Nanobody substitutions against ribonuclease P protein component 4

Target, ribonuclease P protein component 4 from an unclassified Methanosphaera: MSRRKRPNYVNKIALERMQILFNQAEKEFSIHPERSDRYVQLTRNISTKYNITLPDYWRGRFCKNCNKFLKPGANLRVRLSGNTITRKCLECGNLTKVPYTHKKN

Starting nanobody, numbered sequentially along the chain: QVQLVESGGGLVRTGGSLRLSCAASGSGVGIFYAKWYRQAPGLQREWIATIGRRSKTKYASSVEGRFTGSRENEETVYLYLNNLEPEDTAVYYCEVYIKSDDRDYWGQGTQVTVSS

Predicted structure:
Amino acid sequence: MSRRKRPNYVNKIALERMQILFNQAEKEFSIHPERSDRYVQLTRNISTKYNITLPDYWRGRFCKNCNKFLKPGANLRVRLSGNTITRKCLECGNLTKVPYTHKKN
Amino acid sequence: QVQLVESGGGLVRTGGSLRLSCAASGSGVGIFYAKWYRQAPGLQREWIATIGRRSKTKYASSVEGRFTGSRENEETVYLYLNNLEPEDTAVYYCEVYIKSDDRDYWGQGTQVTVSS
């Protein structure tokens, strides 16, 4: 049940780095997408090294199969079919499905 | 209209090599990713390679080291089949994604036959 807590300053620094990397990945993607992909790799390395869950703004913004940065409309296709959201990475064709409850009105 | 043409199959001896090609044509055509599959008689279709848009080609373990996938340009991809064995005998298919149509296309298949 209980685990030793990681010092808060380590997690704060890691999260700050992840935010910086995300901002740069967004900024660079249209002209230098290879740099954005490197920032995905760096962010995932930080997450694994410190056992930190990625912040929500990173969710769905990289392909778990090919590790490329994803931007909806450019290299990520998102479609709603019934109560399922289908996300396709257009860099490698990897497909993921996420449940979605469609509310009327 | 997008047209997808597969070619390069044929009969080859054990140890031989072939180059399969998968070419898309049409106005504004560009292949994002391409995948190669094969299907031997009586067996299920097997994924063998993915040529990503900007990523390294990935291979099934059964062909890694012997087959090489490559992209020539936005319209054409290849699969080089080296050190062929009789077990490689199959119909080979390509599947490509064309962003302008937002659609996957499949080729008709090209037969590869490896004789002992």

All structures and binding effects described here were computed predictions, not measurements.

Candidate 1. F32→Y/K35→R, made in CDR1 of the starting nanobody, ranked lower in the prediction. Y32 lay against target L90 just as F32 had, so its hydroxyl added no evident contact. R35 kept the lysine's contact with target G93 and added a hydrogen bond to its backbone. Elsewhere, binder K99 lost its hydrogen bond to the target G73 backbone, which may have offset that addition. The starting design remained the parent.

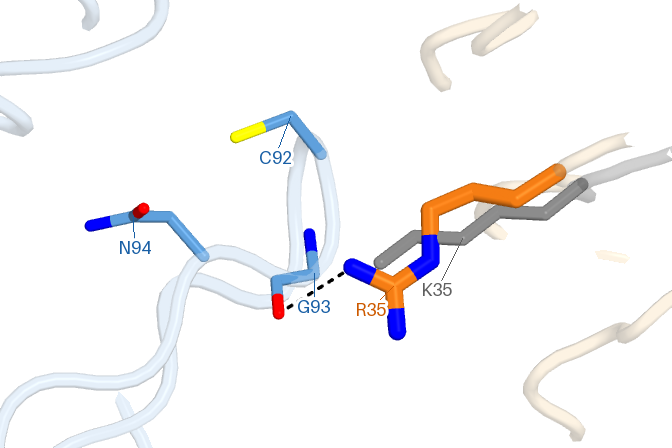
K35→R beside target C92, G93 and N94, with the old side chain gray, the new one orange and target residues blue. Only one of the repeated predictions is pictured each time, with dashes for its possible hydrogen bonds; the text counts only contacts that most of the models share.

Candidate 2. S55→I in CDR2 and D104→E in CDR3 together scored level with the parent. The small serine had only grazed the target, whereas isoleucine settled against target C66, K68, E91 and C92. The longer E104 kept the salt bridge to target K88 and also reached R77. However, binder R53 lost its packing, backbone hydrogen bond and salt bridge with target E91. The changes may have cancelled out, and neither substitution was retained.

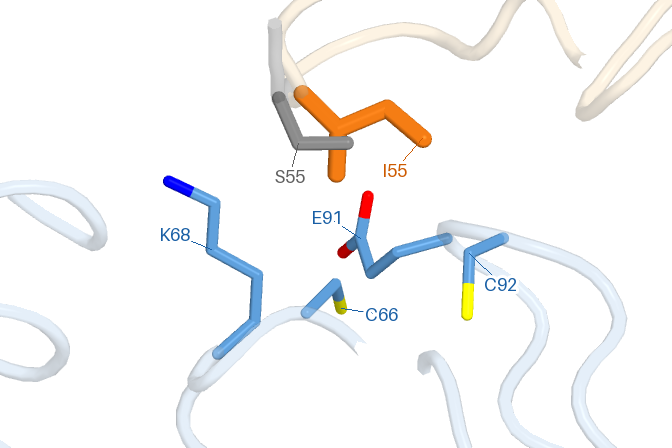
S55→I with target C66, K68, E91 and C92.

Candidate 3. For Y33→W/D102→E, the predicted effect was strongly negative, and no reliable binding pose emerged. In the parent, CDR1 residue Y33 hydrogen-bonded to target K88 and rested on L90, C92 and G93, while CDR3 residue D102 paired with target R77 and R79. Tryptophan is bulkier and lacks the hydroxyl, which could have spoiled the fit. Glutamate kept the charge but altered its reach, and could also have contributed.

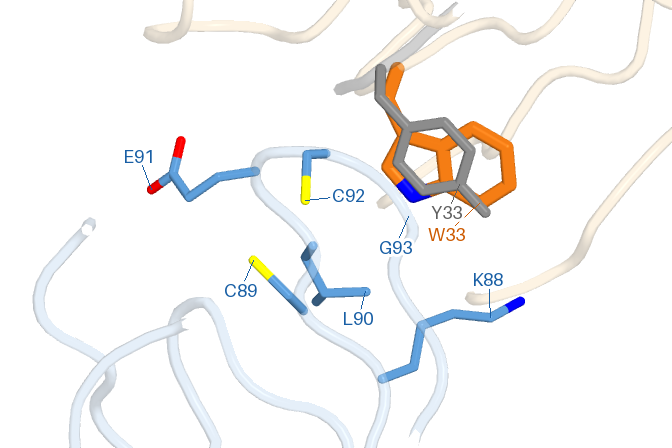
Y33→W near the target stretch from K88 to G93.

Candidate 4. K35→N/R54→H came out far behind in the prediction, and the model could not place the nanobody with confidence. R54 in CDR2 had formed salt bridges with target D37 and E91, packed against P33 and made a backbone hydrogen bond with K68. Histidine, shorter and mostly neutral, seemed unlikely to link those acids. Asparagine may also have been too short to preserve K35's contact with target G93.

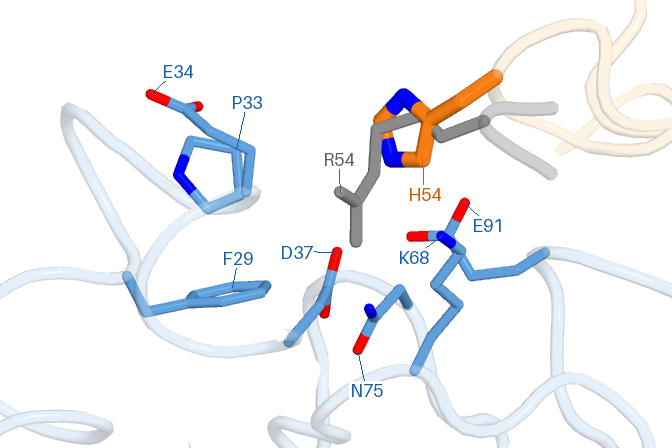
R54→H laid onto the parent's pose, near target P33, D37, K68 and E91.

Candidate 5. G30→L in CDR1 with K99→L in CDR3 gave a predicted loss. Position 30 had no lasting target contact in either form. K99 had hydrogen-bonded to the target G73 backbone and lain against L90; leucine, with no side-chain donor, kept neither interaction. New hydrogen bonds from binder K35 to the target G93 backbone and, through backbone, between binder D102 and target R77 evidently did not compensate.

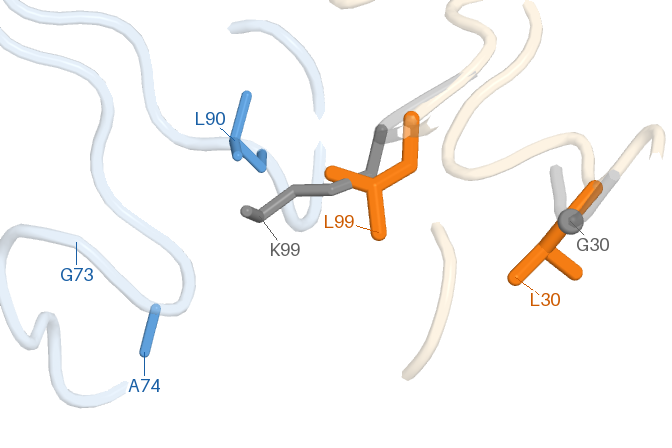
K99→L and G30→L, with target G73, A74 and L90.

Candidate 6. Y33→V/R53→K scored far below the parent and left the predicted pose uncertain. Valine offered neither tyrosine's broad ring for target L90, C92 and G93 nor its hydroxyl for K88. In CDR2, R53 had held target E91 through packing, a salt bridge and a backbone hydrogen bond. Lysine preserved the charge, making the missing ring the likelier cause, although the pair could not be separated.

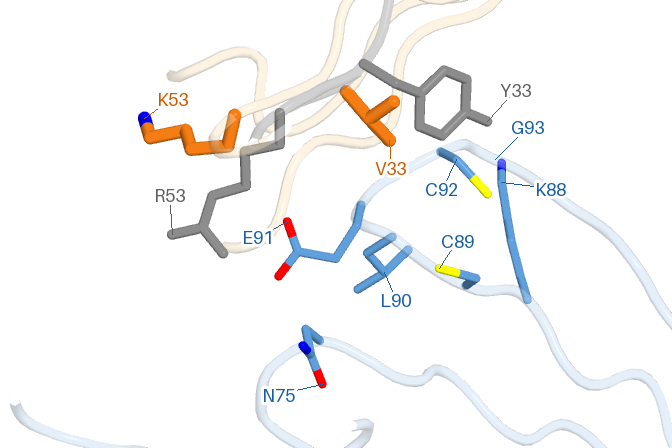
Y33→V and R53→K near target N75 and K88 through G93.

Candidate 7. With K58→R in CDR2 and D102→Y, the predicted effect was negative. R58 kept the hydrogen bond to the target N65 backbone but lost the one to its side chain. Y102 gave up the salt bridges with target R77 and R79, instead bonding to the A74 backbone and leaning on L90. Binder Y97 gained a hydrogen bond to target R77, while binder K99 lost hold of G73 and L90. The tyrosine may have taken over space that the lysine had used.

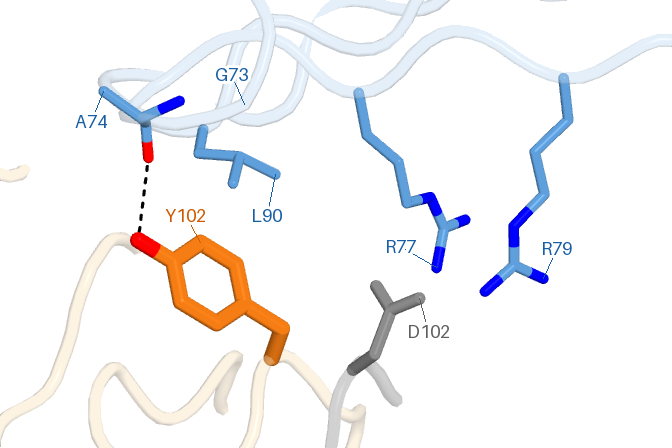
D102→Y among target G73, A74, R77, R79 and L90.

Candidate 8. T50→Y/K99→Y produced a large predicted loss, with no dependable pose. T50 in CDR2 had only brushed target C92, and a ring there may have been too large for the gap. Y99 replaced the flexible, charged chain that had reached past target L90 to the G73 backbone. Either substitution could have disrupted the fit.

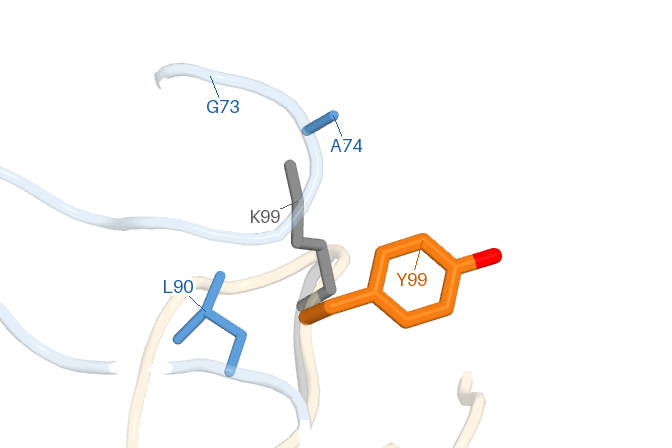
K99→Y superimposed on the parent's pose, with target G73, A74 and L90.

Candidate 9. T57→P/D104→E came out ahead in the prediction. E104 formed salt bridges with both target R77 and K88, where aspartate had reached only K88, so the extra methylene appeared to suit these basic strand residues. Binder K35 gained a hydrogen bond to the target G93 backbone, and binder D102 a backbone hydrogen bond with R77. Position 57 in CDR2 made no steady target contact before or after, though proline may have stiffened the backbone. Neither substitution could be credited alone, and both were carried into the new parent.

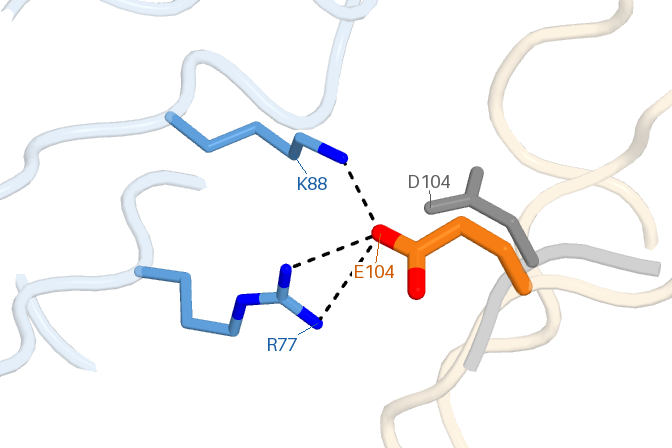
D104→E with target R77 and K88.

Candidate 10. K99→V/R103→D, both in CDR3, ranked much lower than the new parent in the prediction. K99 had bonded to the target G73 backbone and packed against A74 and L90, but the short valine merely skimmed A74. R103 had been in marginal contact with target R77, and aspartate found no stable partner despite its complementary charge. As with leucine earlier, a nonpolar residue at 99 did not reproduce the lysine's contacts.

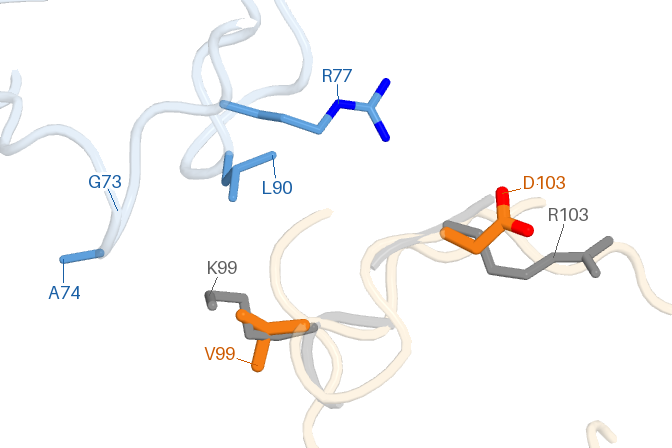
K99→V and R103→D, with target G73, A74, R77 and L90.

Candidate 11. The CDR2 pair S55→W/K58→Q fell far behind in the prediction and yielded no trustworthy pose. S55 had sat at the edge of contact with target C66 and K68. Isoleucine had fitted there, but the much larger tryptophan may not have. Glutamine removed the charge and some reach from K58, possibly breaking its hydrogen bond to the target N65 backbone.

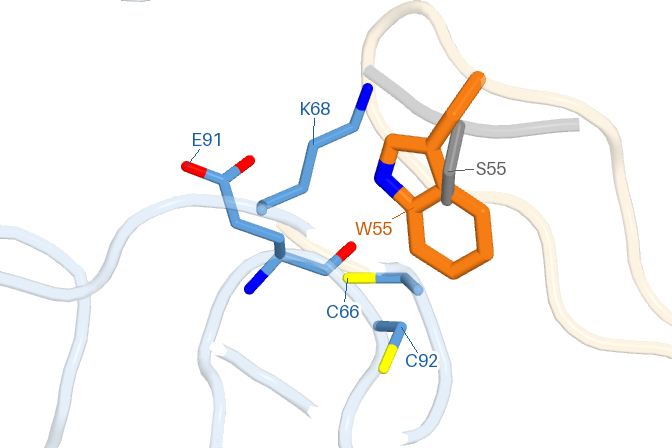
S55→W placed on the parent's pose, near target C66, K68, E91 and C92.

Candidate 12. G52→Y/E104→N brought a large predicted loss. In CDR2, where glycine had scarcely met target E91, tyrosine packed against E91 and C92 and bonded to the C92 backbone. Binder F32 picked up target N75, but binder Y33 lost L90 and binder K35 lost G93 altogether, suggesting that the new ring displaced CDR1. Meanwhile, the neutral N104 made no lasting contact, forfeiting the salt bridges to target R77 and K88.

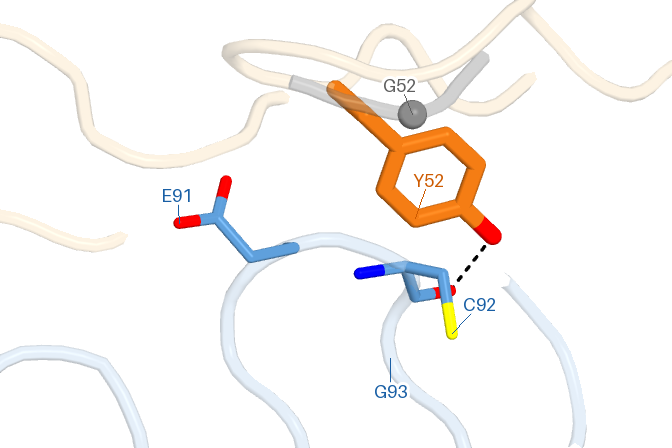
G52→Y beside target E91, C92 and G93.

Candidate 13. F32→L/Y33→K scored well below the parent, a large drop, and the computed placement was unreliable. These substitutions removed the adjacent CDR1 rings that had covered target L90. Leucine was still hydrophobic, but lysine was a poor match for tyrosine's flat surface. It would also have put a positive charge near target K88, formerly a hydrogen-bond partner.

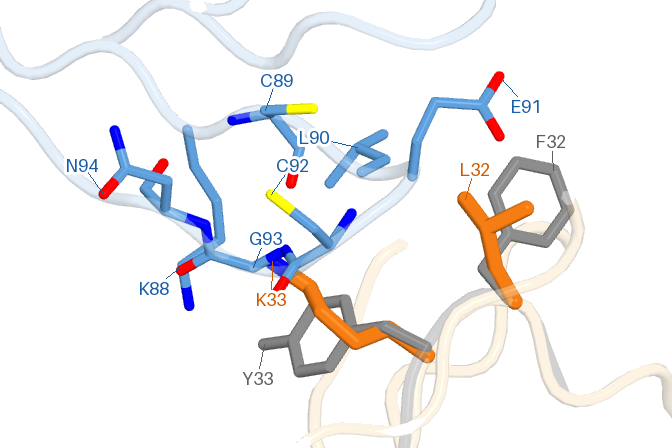
Y33→K and F32→L overlaid on the parent's pose, with target K88 through N94.

Candidate 14. Y33→R/R54→K had a strongly negative predicted effect. The nanobody adopted a different pose, in which R33 had left tyrosine's site and lay near the like-charged target R44. K54 had no consistent target contact, so the salt bridges to D37 and E91 and the contacts with P33 and K68 were gone. Preserving the charge at 54 did not preserve the pose in this pair, though the change at 33 could have caused the shift.

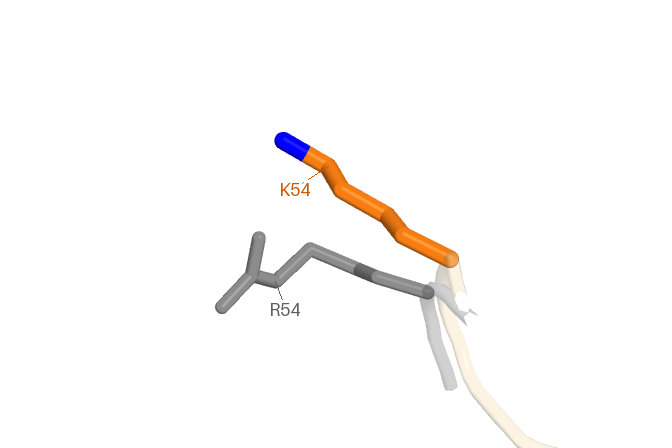
R54→K with the old binder laid onto the new pose, and no target residue close enough to be drawn.

Candidate 15. In CDR3, Y97→E/D102→Y ranked lower in the prediction. E97 kept tyrosine's contact with target L90 and added salt bridges to R77 and K88, and binder E95 also paired with K88. Y102 kept the backbone hydrogen bond with target R77, bonded to the A74 backbone and packed on L90, but surrendered the salt bridges to R77 and R79. Binder K99 lost its bond to target G73, as in candidate 7, and binder E104 lost R77. The added acid may largely have competed for partners that were already engaged.

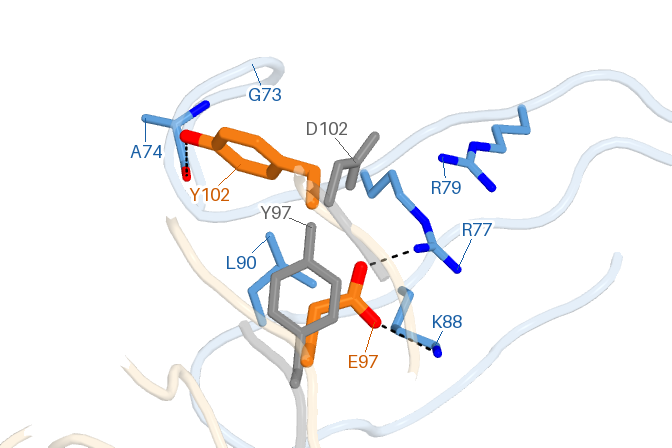
D102→Y and Y97→E, with target G73, A74, R77, R79, K88 and L90.

Candidate 16. G30→N/S55→I gave a predicted gain. I55 again lay against target C66, K68, E91 and C92, adding nonpolar surface where serine had made only glancing contact. Binder R53 lost its packing and backbone hydrogen bond with target E91 but, unlike in candidate 2, kept the salt bridge. Binder K99 gained a hydrogen bond to the target A74 backbone. N30 had no steady target contact, so the contacts did not reveal its share. Both substitutions were kept, and this became the parent.

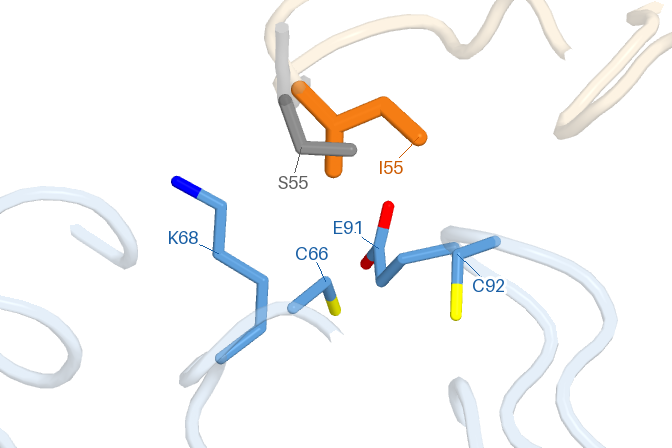
S55→I near target C66, K68, E91 and C92.

Candidate 17. Y33→E/K35→N came out far behind that parent in the prediction, with no credible pose. Glutamate might have paired with target K88, but could not supply the ring that had covered L90, C92 and G93. Asparagine shortened the side chain that had lain against target G93 and bonded to its backbone. Both substitutions were discarded.

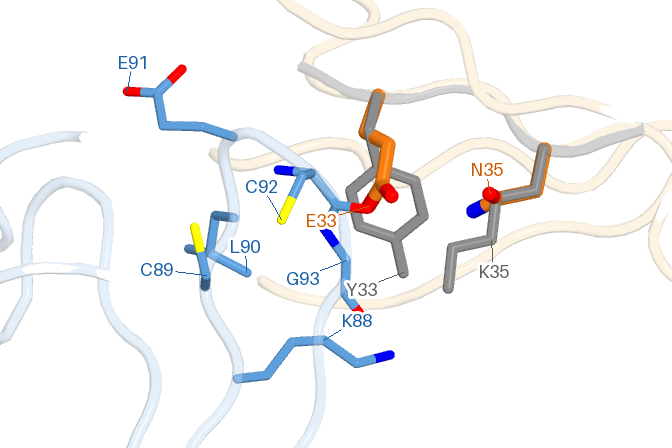
Y33→E and K35→N laid onto the parent's pose, with target K88 through G93.

Candidate 16 was the best design overall, carrying G30→N/S55→I/T57→P/D104→E relative to the start. It ranked far higher than the starting nanobody in the prediction, and its interface was modelled with moderate confidence.

Final sequence: QVQLVESGGGLVRTGGSLRLSCAASGSGVNIFYAKWYRQAPGLQREWIATIGRRIKPKYASSVEGRFTGSRENEETVYLYLNNLEPEDTAVYYCEVYIKSDDREYWGQGTQVTVSS

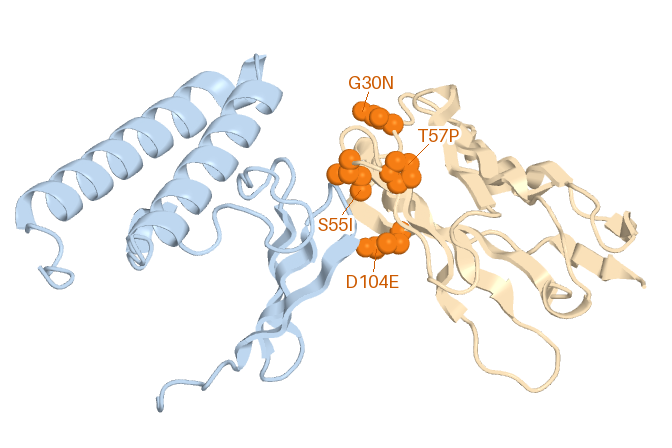
The final complex, with the target pale blue, the binder pale orange and side chains that differ from the start shown as orange spheres.

The predictions favored a binder that covered the target's K88 to G93 stretch with aromatic side chains. Binder F32, Y33 and Y97 packed against L90, and Y33 also bonded to K88. Every candidate that replaced Y33 suffered a large predicted loss, although each carried a second substitution. Beside this patch, the favored arrangement had medium-sized I55 against target C66, K68, E91 and C92, with small residues at binder positions 50 and 52.

Around that core, the predictions favored complementary charges with enough reach. Binder R53 paired with target E91, R54 with D37 and E91, D102 with R79, and E104 with R77 and K88. Lysines served as long hydrogen-bond donors to the target backbone: K35 to G93, K58 to N65, and K99 to G73 and A74. N30 and P57 accompanied predicted gains but had no demonstrated role of their own.

Since substitutions were always tested in pairs, the cautions are inferences. The predictions disfavored candidates that replaced binder Y33, R54 or K99, shortened K35, put large rings at 50, 52 or 55, or removed the acid at 102 or 104. New contacts tended not to pay off in the predictions when they came at the expense of established ones.